The binder, a nanobody, covers a patch of helix and loop on an HD family hydrolase from Enterobacterales, where hydrophobic side chains lie among exposed backbone groups and a few charges. All structures and binding changes described here come from computation, not from experiment.

Target sequence: MSWISTYTGRHFNYAEPSLDDICIGDIAHALSQINRFCGHTLWPYSVAQHSIGASYIVPPEFAFEALMHDAHEAYVSNMMSPLKHMLPDYKQVEANVEVMVRLHYGLPLRMSAEVKHADLVMLATEKEALLHPNSGNWPILDGIEPSTQIIVPMSAADAEREFMNRFNELSPH

Starting nanobody: QLQLVESGGGLVQAGGSMRLSCAASRNIIDDYVGWHRQAPGKQRELVAKIADDYALYADSVKGRFTISRDNTKNTVYLQMNSLKVEDTAVYYCAAGLYGGNDRYWGQGTQVTVSS

In silico complex, binder last:
């Protein structure tokens, strides 16, 4: 079996995704319930909230891409980089799902440099605000200044609503 | 500005095959291109989409239709096999740059599948 049931009752097939498998309602719902950092933050902090934040710190022409840059995690969950690096089969499935979601929404198939930078800025901001002070120095963040954005934890329901609001604001169509 | 011209439609018997073409007025290397269709009394629906080497299909056509492109001719194709009466529609191609807000449409080509 290579498919899962989604929140709206769709069957998402990992081996052969279709246009009918991917919908924004499933994405917003799932991302609002998937926490970053394997849940080791001081408070629950969803992928949806992260995505909303990223959409506000890029130039406006990149805002939709930034909002959607982790949308594929609605289907493969959020996995921290050290673990992901140990799991090449997972990385391959994730990469395929990411490309299919990006194609569905008309996004660049490879992440733009501006969005990559914003994701690092969000990571620096989240580390400072949400992780234990003993989390140490992370070389990937060398030269990255945290945003002045204040992270106020959102409930899953609020994160889902605000993600959908932002999507409707930014979606080309 | 991008102009798109569909061709290749016509009458075909159920079970038959047909290939549609979408000729673009400029190269479309950095564009996504989709085929949409609109049956009488129905809303226009996306049936296939391509960018780079990746394609995505609606369930209703998966396994029967193949989207492809020839960048040297600025043309996207829709190969339609095992056609059904339900595939009867006006077929439109649409294109736009990745992440852009603009979308360009052709005028459409009629496909009629008779039983």
């Amino acid at each position: 079996m290579s498919w899962i049931s989604t929140y709206t009752g769709r069957h998402f097939n990992y081996a052969e995704p279709s246009l009918d498998d991917i919908c924004i309602g499933d994405i917003a719902h799932a991302l609002s319930q998937i926490n970053r950092f394997c849940g080791h933050t001081l408070w629950p902090y969803s992928v949806a909230q992260h995505s909303i934040g990223a959409s506000y710190i890029v130039p406006p022409e990149f805002a939709f891409e930034a909002l959607m840059h982790d949308a594929h995690e609605a289907y493969v969950s959020n996995m921290m980089s050290p673990l992901k690096h140990m799991l090449p089969d997972y990385k391959q499935v994730e990469a395929n799902v990411e490309v299919m979601v990006r194609l569905h929404y008309g996004l660049p198939l490879r992440m733009s440099a501006e969005v990559k930078h914003a994701d690092l800025v969000m990571l620096a901001t989240e580390k400072e605000a949400l992780l234990h002070p003993n989390s140490g120095n992370w070389p990937i963040l060398d030269g990255i200044e945290p945003s002045t954005q204040i992270i106020v934890p959102m409930s899953a329901a609020d994160a889902e609503r605000e993600f959908m609001n932002r999507f409707n604001e930014l979606s080309p169509h | 500005q991008l102009q798109l011209v569909e061709s290749g439609g016509g009458l075909v018997q159920a079970g038959g095959s047909m290939r549609l073409s979408c000729a673009a007025s400029r190269n479309i290397i950095d564009d996504y291109v989709g085929w949409h269709r609109q049956a009488p009394g129905k809303q226009r629906e996306l049936v296939a989409k391509i960018a780079d080497d990746y394609a995505l299909y609606a369930d209703s056509v998966k396994g029967r239709f193949t989207i492809s492109r020839d960048n040297t001719k600025n043309t996207v194709y829709l190969q339609m096999n095992s056609l059904k009466v339900e595939d009867t529609a006006v077929y439109y191609c649409a294109a736009g740059l990745y992440g852009g807000n603009d979308r360009y449409w052709g005028q459409g080509t009629q496909v009629t599948v008779s039983s």

Residues are numbered sequentially along each chain, without an antibody numbering scheme. Every substitution is in the binder, and each candidate is built from and compared with the working design, the best one so far.

## Candidate 1: Tyr98→Trp

Tyr98, in the binder's CDR3 loop, rests against target Pro108 and Leu109. How does predicted binding shift, if at all, with Tyr98→Trp?

Result: It shifts sharply downward, and Tyr98 stays. The nanobody can no longer be placed reliably, perhaps because the larger ring does not fit against this target loop.

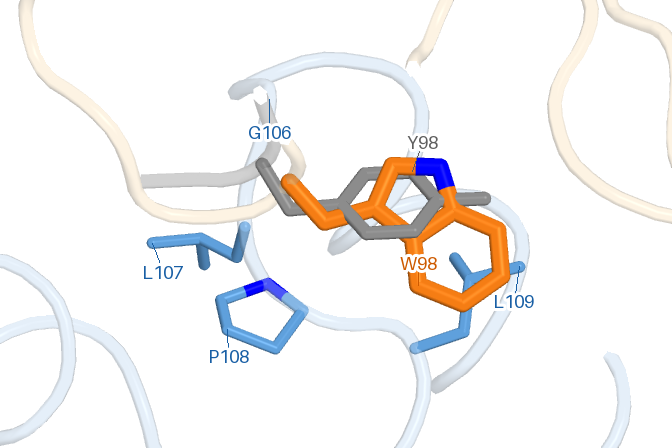
Tyr98→Trp beside target Gly106 to Leu109, with the old side chain gray, the new one orange and target residues blue. The close-ups each come from a single predicted structure, whose polar contacts are dashed; the discussion ignores those that don't recur across predictions.

## Candidate 2: Tyr98→Ala and Arg103→Glu

Binder Tyr98 contacts target Pro108 and Leu109, while Arg103, also in CDR3, has no steady partner. Do Tyr98→Ala and Arg103→Glu together push predicted affinity up or down?

Result: Far down, so the pair is dropped. No dependable bound arrangement emerges to explain the loss, and neither substitution can be blamed individually.

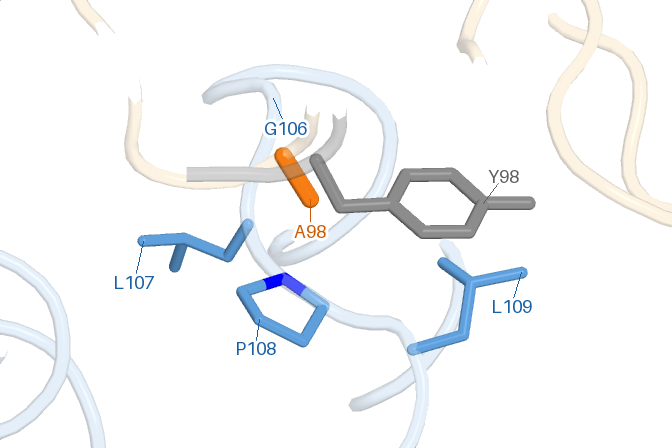
Tyr98→Ala, overlaid on the earlier design's pose, beside target Gly106 to Leu109.

## Candidate 3: Asn101→Arg

Asn101 in CDR3 only grazes Pro172 and His173 at the target's C-terminal end. What is Asn101→Arg likely to do to binding?

Result: It is predicted to enhance binding and joins the working design. Arg101 lies against target Pro172, suggesting that the longer side chain spans a gap that asparagine leaves open.

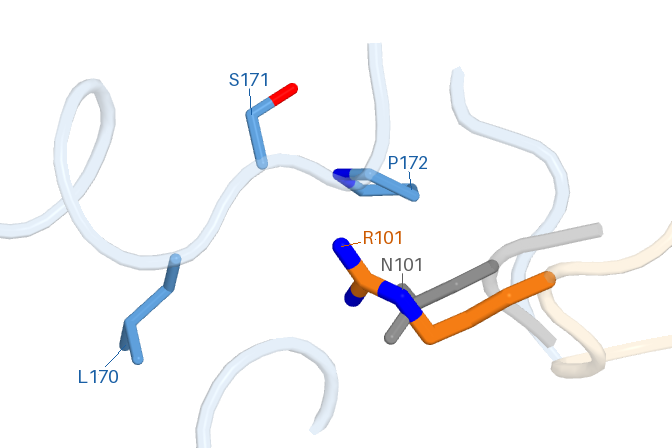
Asn101→Arg with target Leu170, Ser171 and Pro172.

## Candidate 4: Arg103→Trp

Binder Arg103 now brushes target His173. How would you describe the expected impact of Arg103→Trp on binding?

Result: Strongly negative in the prediction, so it is discarded. The binder's placement becomes uncertain, leaving no contacts to interpret. A rigid, bulky ring may be hard to accommodate here.

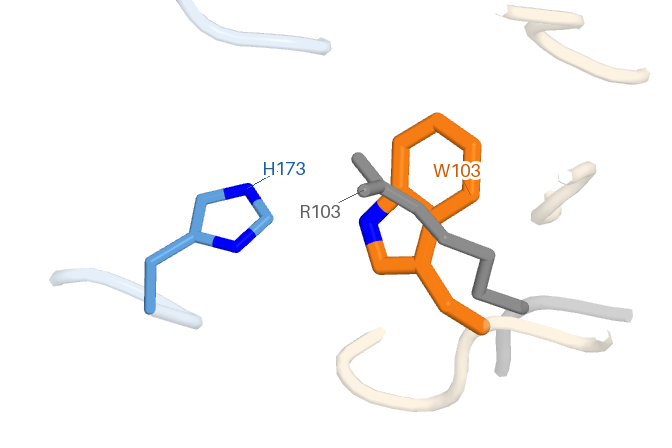
Arg103→Trp beside target His173.

## Candidate 5: Ala51→Tyr

Ala51 in CDR2 lightly touches target Leu103 and Leu109. Is the Ala51→Tyr variant predicted to be a stronger binder than the working design, or a weaker one?

Result: A much weaker one, as modelled, with no settled position on the target. Ala51 stays, its methyl group probably occupying a space too tight for an aromatic ring.

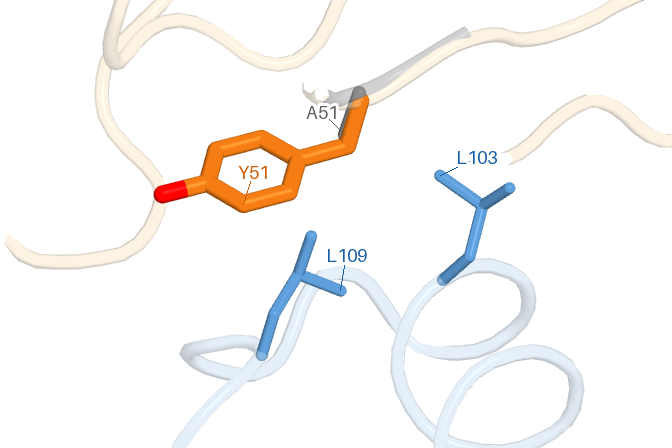
Ala51→Tyr, overlaid on the earlier design's pose, with target Leu103 and Leu109.

## Candidate 6: Arg103→Glu

Binder Arg103 still makes only glancing contact with target His173. Would Arg103→Glu alone be a predicted step backward?

Result: No, it is a computed step forward and is kept. Glu103 packs against target His173, and binder Tyr32 gains a hydrogen bond to the same histidine. A shorter, acidic side chain may hold His173 where both binder residues can reach it.

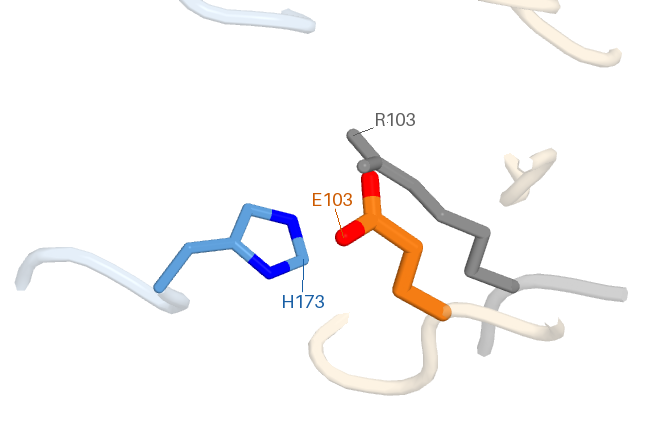
Arg103→Glu beside target His173.

## Candidate 7: Leu97→Phe

Leu97 in CDR3 just reaches target Gly106. Which way, if any, does modelled binding shift with Leu97→Phe?

Result: It shifts downward, and Leu97 stays. Phenylalanine makes the same faint contact with Gly106, so the contacts do not explain the loss.

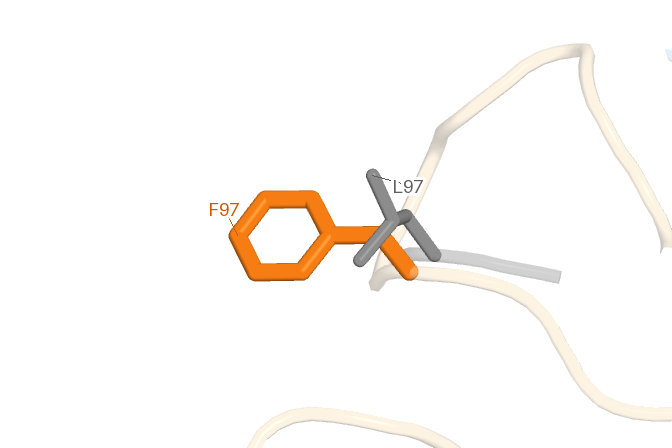
Leu97→Phe, with no target residue near enough to be drawn.

## Candidate 8: Ala51→Met

Binder Ala51 sits at the edge of target Leu103 and Leu109. Does Ala51→Met move computed affinity up or down?

Result: Down by a wide margin, and alanine remains. As with tyrosine, no reliable complex is predicted. Since methionine is flexible and hydrophobic, and ordinarily suits leucine neighbors, size is the likely problem.

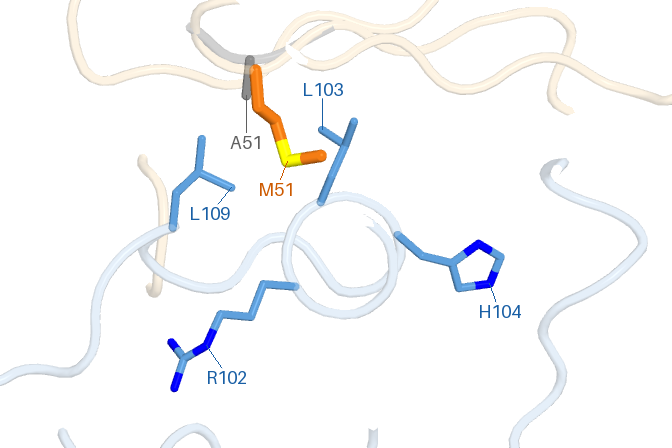
Ala51→Met, overlaid on the earlier design's pose, with target Arg102, Leu103, His104 and Leu109.

## Candidate 9: Arg101→Lys

In the working design, binder Arg101 leans on target Pro172 and hydrogen bonds to the backbone of target Leu170. What is Arg101→Lys expected to do to binding?

Result: Likely nothing, by the prediction, so Arg101 stays. Lysine loses the hydrogen bond and only skims Pro172. A long, positively charged side chain may matter more than those particular contacts.

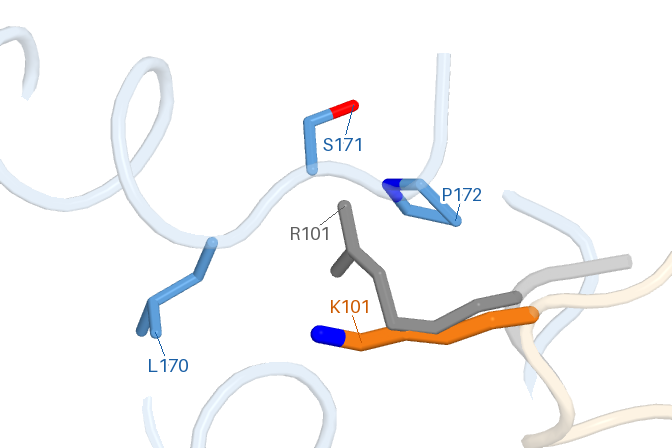
Arg101→Lys with target Leu170, Ser171 and Pro172.

## Candidate 10: Ala55→Glu

Ala55 in CDR2 has marginal contact with target Met100 and Leu103. What impact would you predict for Ala55→Glu?

Result: The computed impact is very negative, and Ala55 is retained. The binder finds no convincing placement, plausibly because a larger, charged group is costly beside this hydrophobic stretch of helix.

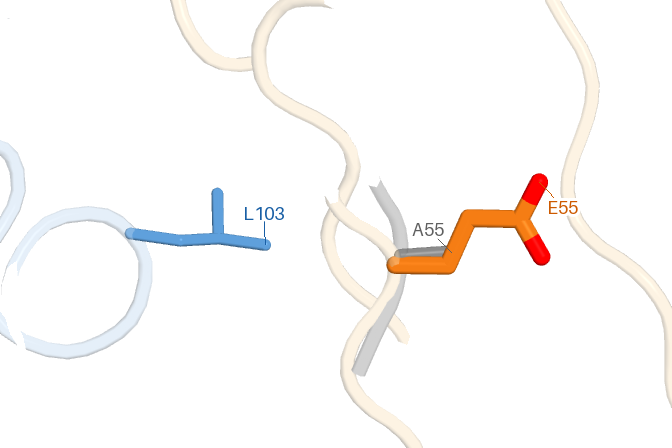
Ala55→Glu, overlaid on the earlier design's pose, beside target Leu103.

## Candidate 11: Tyr98→Ala

Binder Tyr98 now lies across target Leu107, Pro108 and Leu109. Does Tyr98→Ala give a stronger or a weaker predicted binder?

Result: A far stronger one in the prediction, and it becomes the working design. Ala98 only lightly touches target Gly106, Leu107 and Pro108, so removing the ring may let CDR3 settle more comfortably against this loop.

Candidate 2 has both Ala98 and Glu103 yet fares badly, and it differs from this design only in having Asn101 instead of Arg101. The effect of substitutions evidently depends on their neighbors.

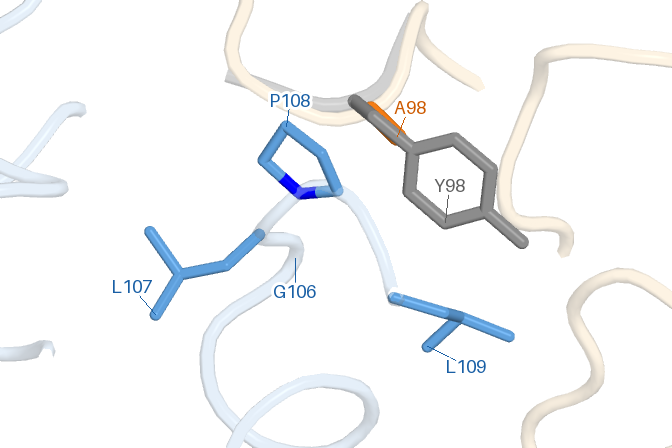
Tyr98→Ala beside target Gly106 to Leu109.

## Candidate 12: Ala98→Gly

Binder Ala98 grazes target Gly106, Leu107 and Pro108. Would Ala98→Gly be a step backward in modelled binding?

Result: Yes, predicted binding worsens greatly, and Ala98 stays. Glycine keeps only a faint contact with Gly106, and binder Arg101 loses a hydrogen bond to the backbone of target Ser171. The methyl group probably supplies a small contact while restraining a loop that glycine leaves too flexible.

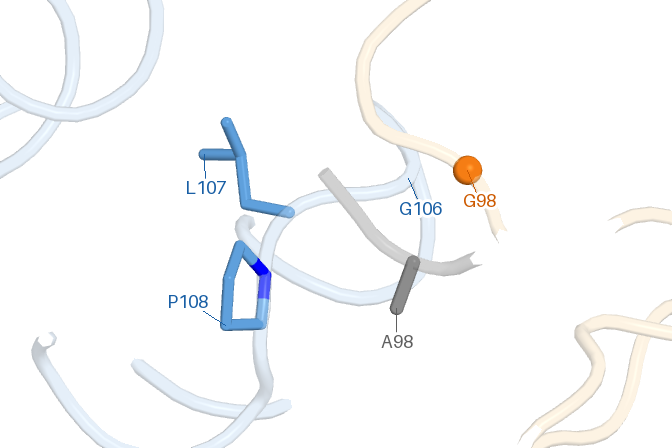
Ala98→Gly with target Gly106, Leu107 and Pro108.

## Candidate 13: Asp52→Glu and Leu97→Lys

Asp52 in CDR2 brushes target Leu109, while binder Leu97 now has no consistent target contact. How does predicted binding shift with Asp52→Glu and Leu97→Lys together?

Result: It shifts upward, and both are carried forward. Glu52 packs against Leu109 and forms a salt bridge with target Arg110, whereas Lys97 merely skims target Gly106. Glutamate's extra reach is a plausible explanation, but neither substitution is tested alone, so the credit belongs to the pair.

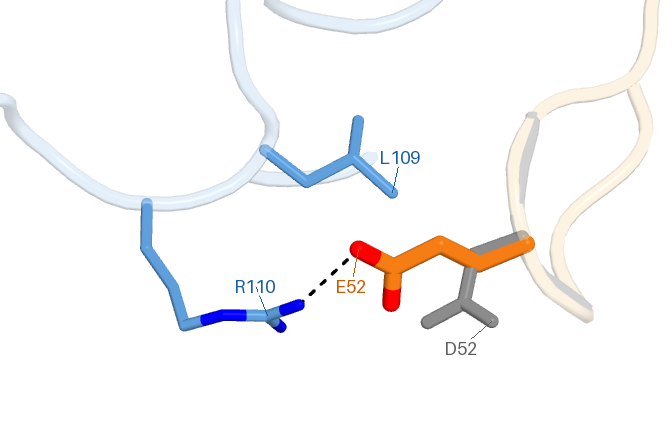
Asp52→Glu with target Leu109 and Arg110.

## Candidate 14: Ala58→Met

Ala58 in CDR2 lies just within reach of target Leu19 and Asp20. Does Ala58→Met push expected affinity up or down?

Result: Down, so Ala58 remains. Methionine touches the same residues just as lightly. The added bulk gains no packing, though the contacts offer no clear cause for the decline.

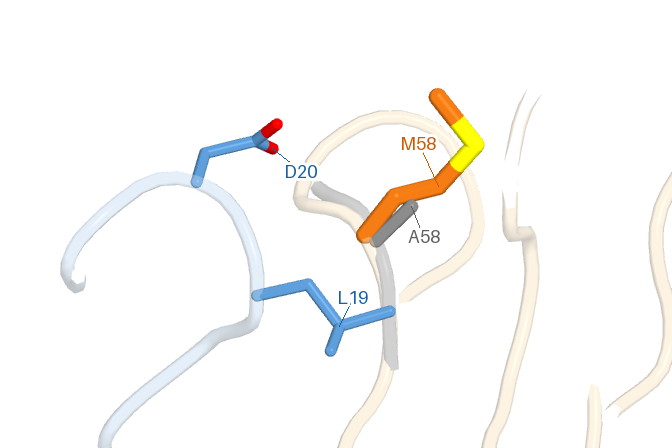
Ala58→Met with target Leu19 and Asp20.

## Candidate 15: Tyr32→His and Arg101→Lys

Tyr32 in CDR1 rests on target Gly106 and hydrogen bonds to target His173. Binder Arg101 contacts target Pro172 and hydrogen bonds to the target backbone at Leu170 and Ser171. What are Tyr32→His and Arg101→Lys likely to do to binding?

Result: Essentially no change is predicted, and the pair is not adopted. His32 gives up the His173 bond but hydrogen bonds to the target backbone at Leu103 and Leu107, packing against Leu103 and Gly106. Lys101 retains only a slight touch on Pro172. Gains and losses may balance.

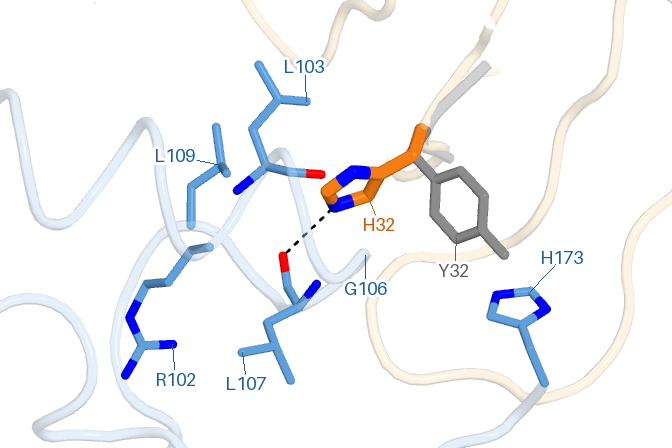
Tyr32→His among target residues including Leu103, Gly106, Leu107 and His173.

## Candidate 16: Tyr32→His

Binder Tyr32 still contacts target Gly106 and His173. How would you describe the modelled impact of Tyr32→His alone?

Result: Negligible, most likely, and Tyr32 stays. His32 again packs against target Leu103 and Gly106 and bonds to the backbone of Leu103 and Leu107. With binder Arg101 unchanged, this looks like an even trade for the His173 bond.

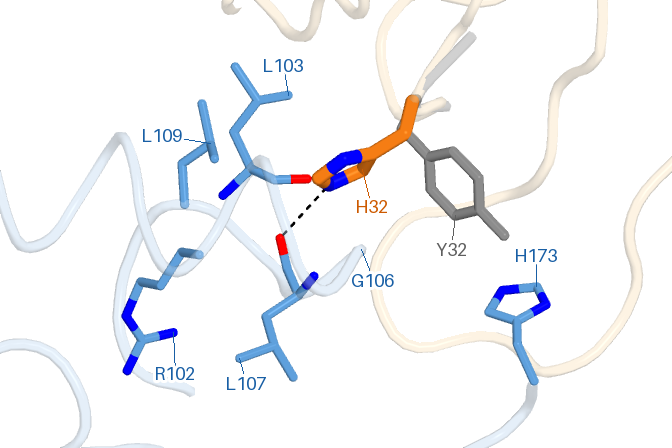
Tyr32→His near target Arg102, Leu103, Gly106, Leu107, Leu109 and His173.

## Candidate 17: Glu103→Gln

Binder Glu103 sits against target His173. Is the Glu103→Gln variant expected to bind more strongly than the working design, or more weakly?

Result: More weakly, as computed, so Glu103 stays. Glutamine hardly contacts His173. Because it is similar in size but neutral, the negative charge probably matters, perhaps by attracting a partly protonated histidine.

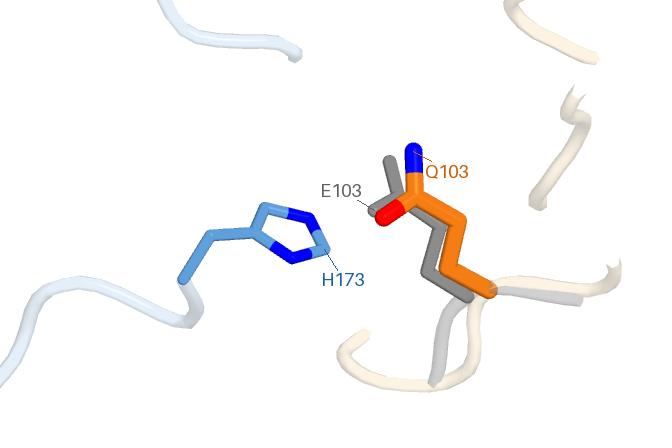
Glu103→Gln beside target His173.

## The final design

The best design overall is candidate 13, which carries Asp52→Glu, Leu97→Lys, Tyr98→Ala, Asn101→Arg and Arg103→Glu. It is predicted to bind far better than the starting nanobody, and its interface is modelled with confidence.

Final sequence: QLQLVESGGGLVQAGGSMRLSCAASRNIIDDYVGWHRQAPGKQRELVAKIAEDYALYADSVKGRFTISRDNTKNTVYLQMNSLKVEDTAVYYCAAGKAGGRDEYWGQGTQVTVSS

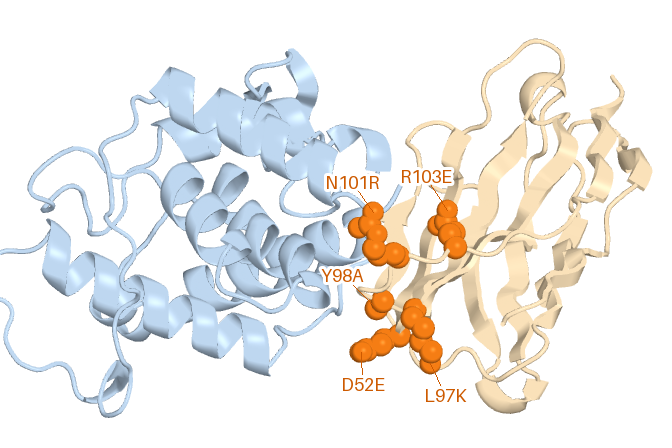
The final complex, with the target pale blue, the binder pale orange and side chains that differ from the start as orange spheres.

## What this target wants

The predicted interface rests on a hydrophobic center. Binder Tyr54 covers target Val99, Met100 and Leu109, while binder Leu56 bridges target Pro17 to Leu19 and the helix bearing Met100, Leu103 and His104. Around them, binder Lys49, Tyr57, Lys62 and Gly99 hydrogen bond to the target backbone. These positions are never varied, so their importance is inferred from contacts alone.

At the target's C-terminal end, the predictions favor a long, positive side chain at binder position 101, either arginine or lysine, and glutamate at 103 beside target His173. With Arg101 and Glu103 present, they favor alanine at 98, which sits against target Pro108 in the final model. Binder Glu52, reaching target Arg110, is favored together with Lys97, and binder position 32 accepts tyrosine or histidine.

The predictions argue most strongly against bulk at binder position 51, glutamate at 55, tryptophan at 98 or 103, and glycine at 98. Methionine at 58, phenylalanine at 97 and glutamine at 103 carry smaller penalties. On this surface, a light contact does not necessarily mean there is room for a larger side chain.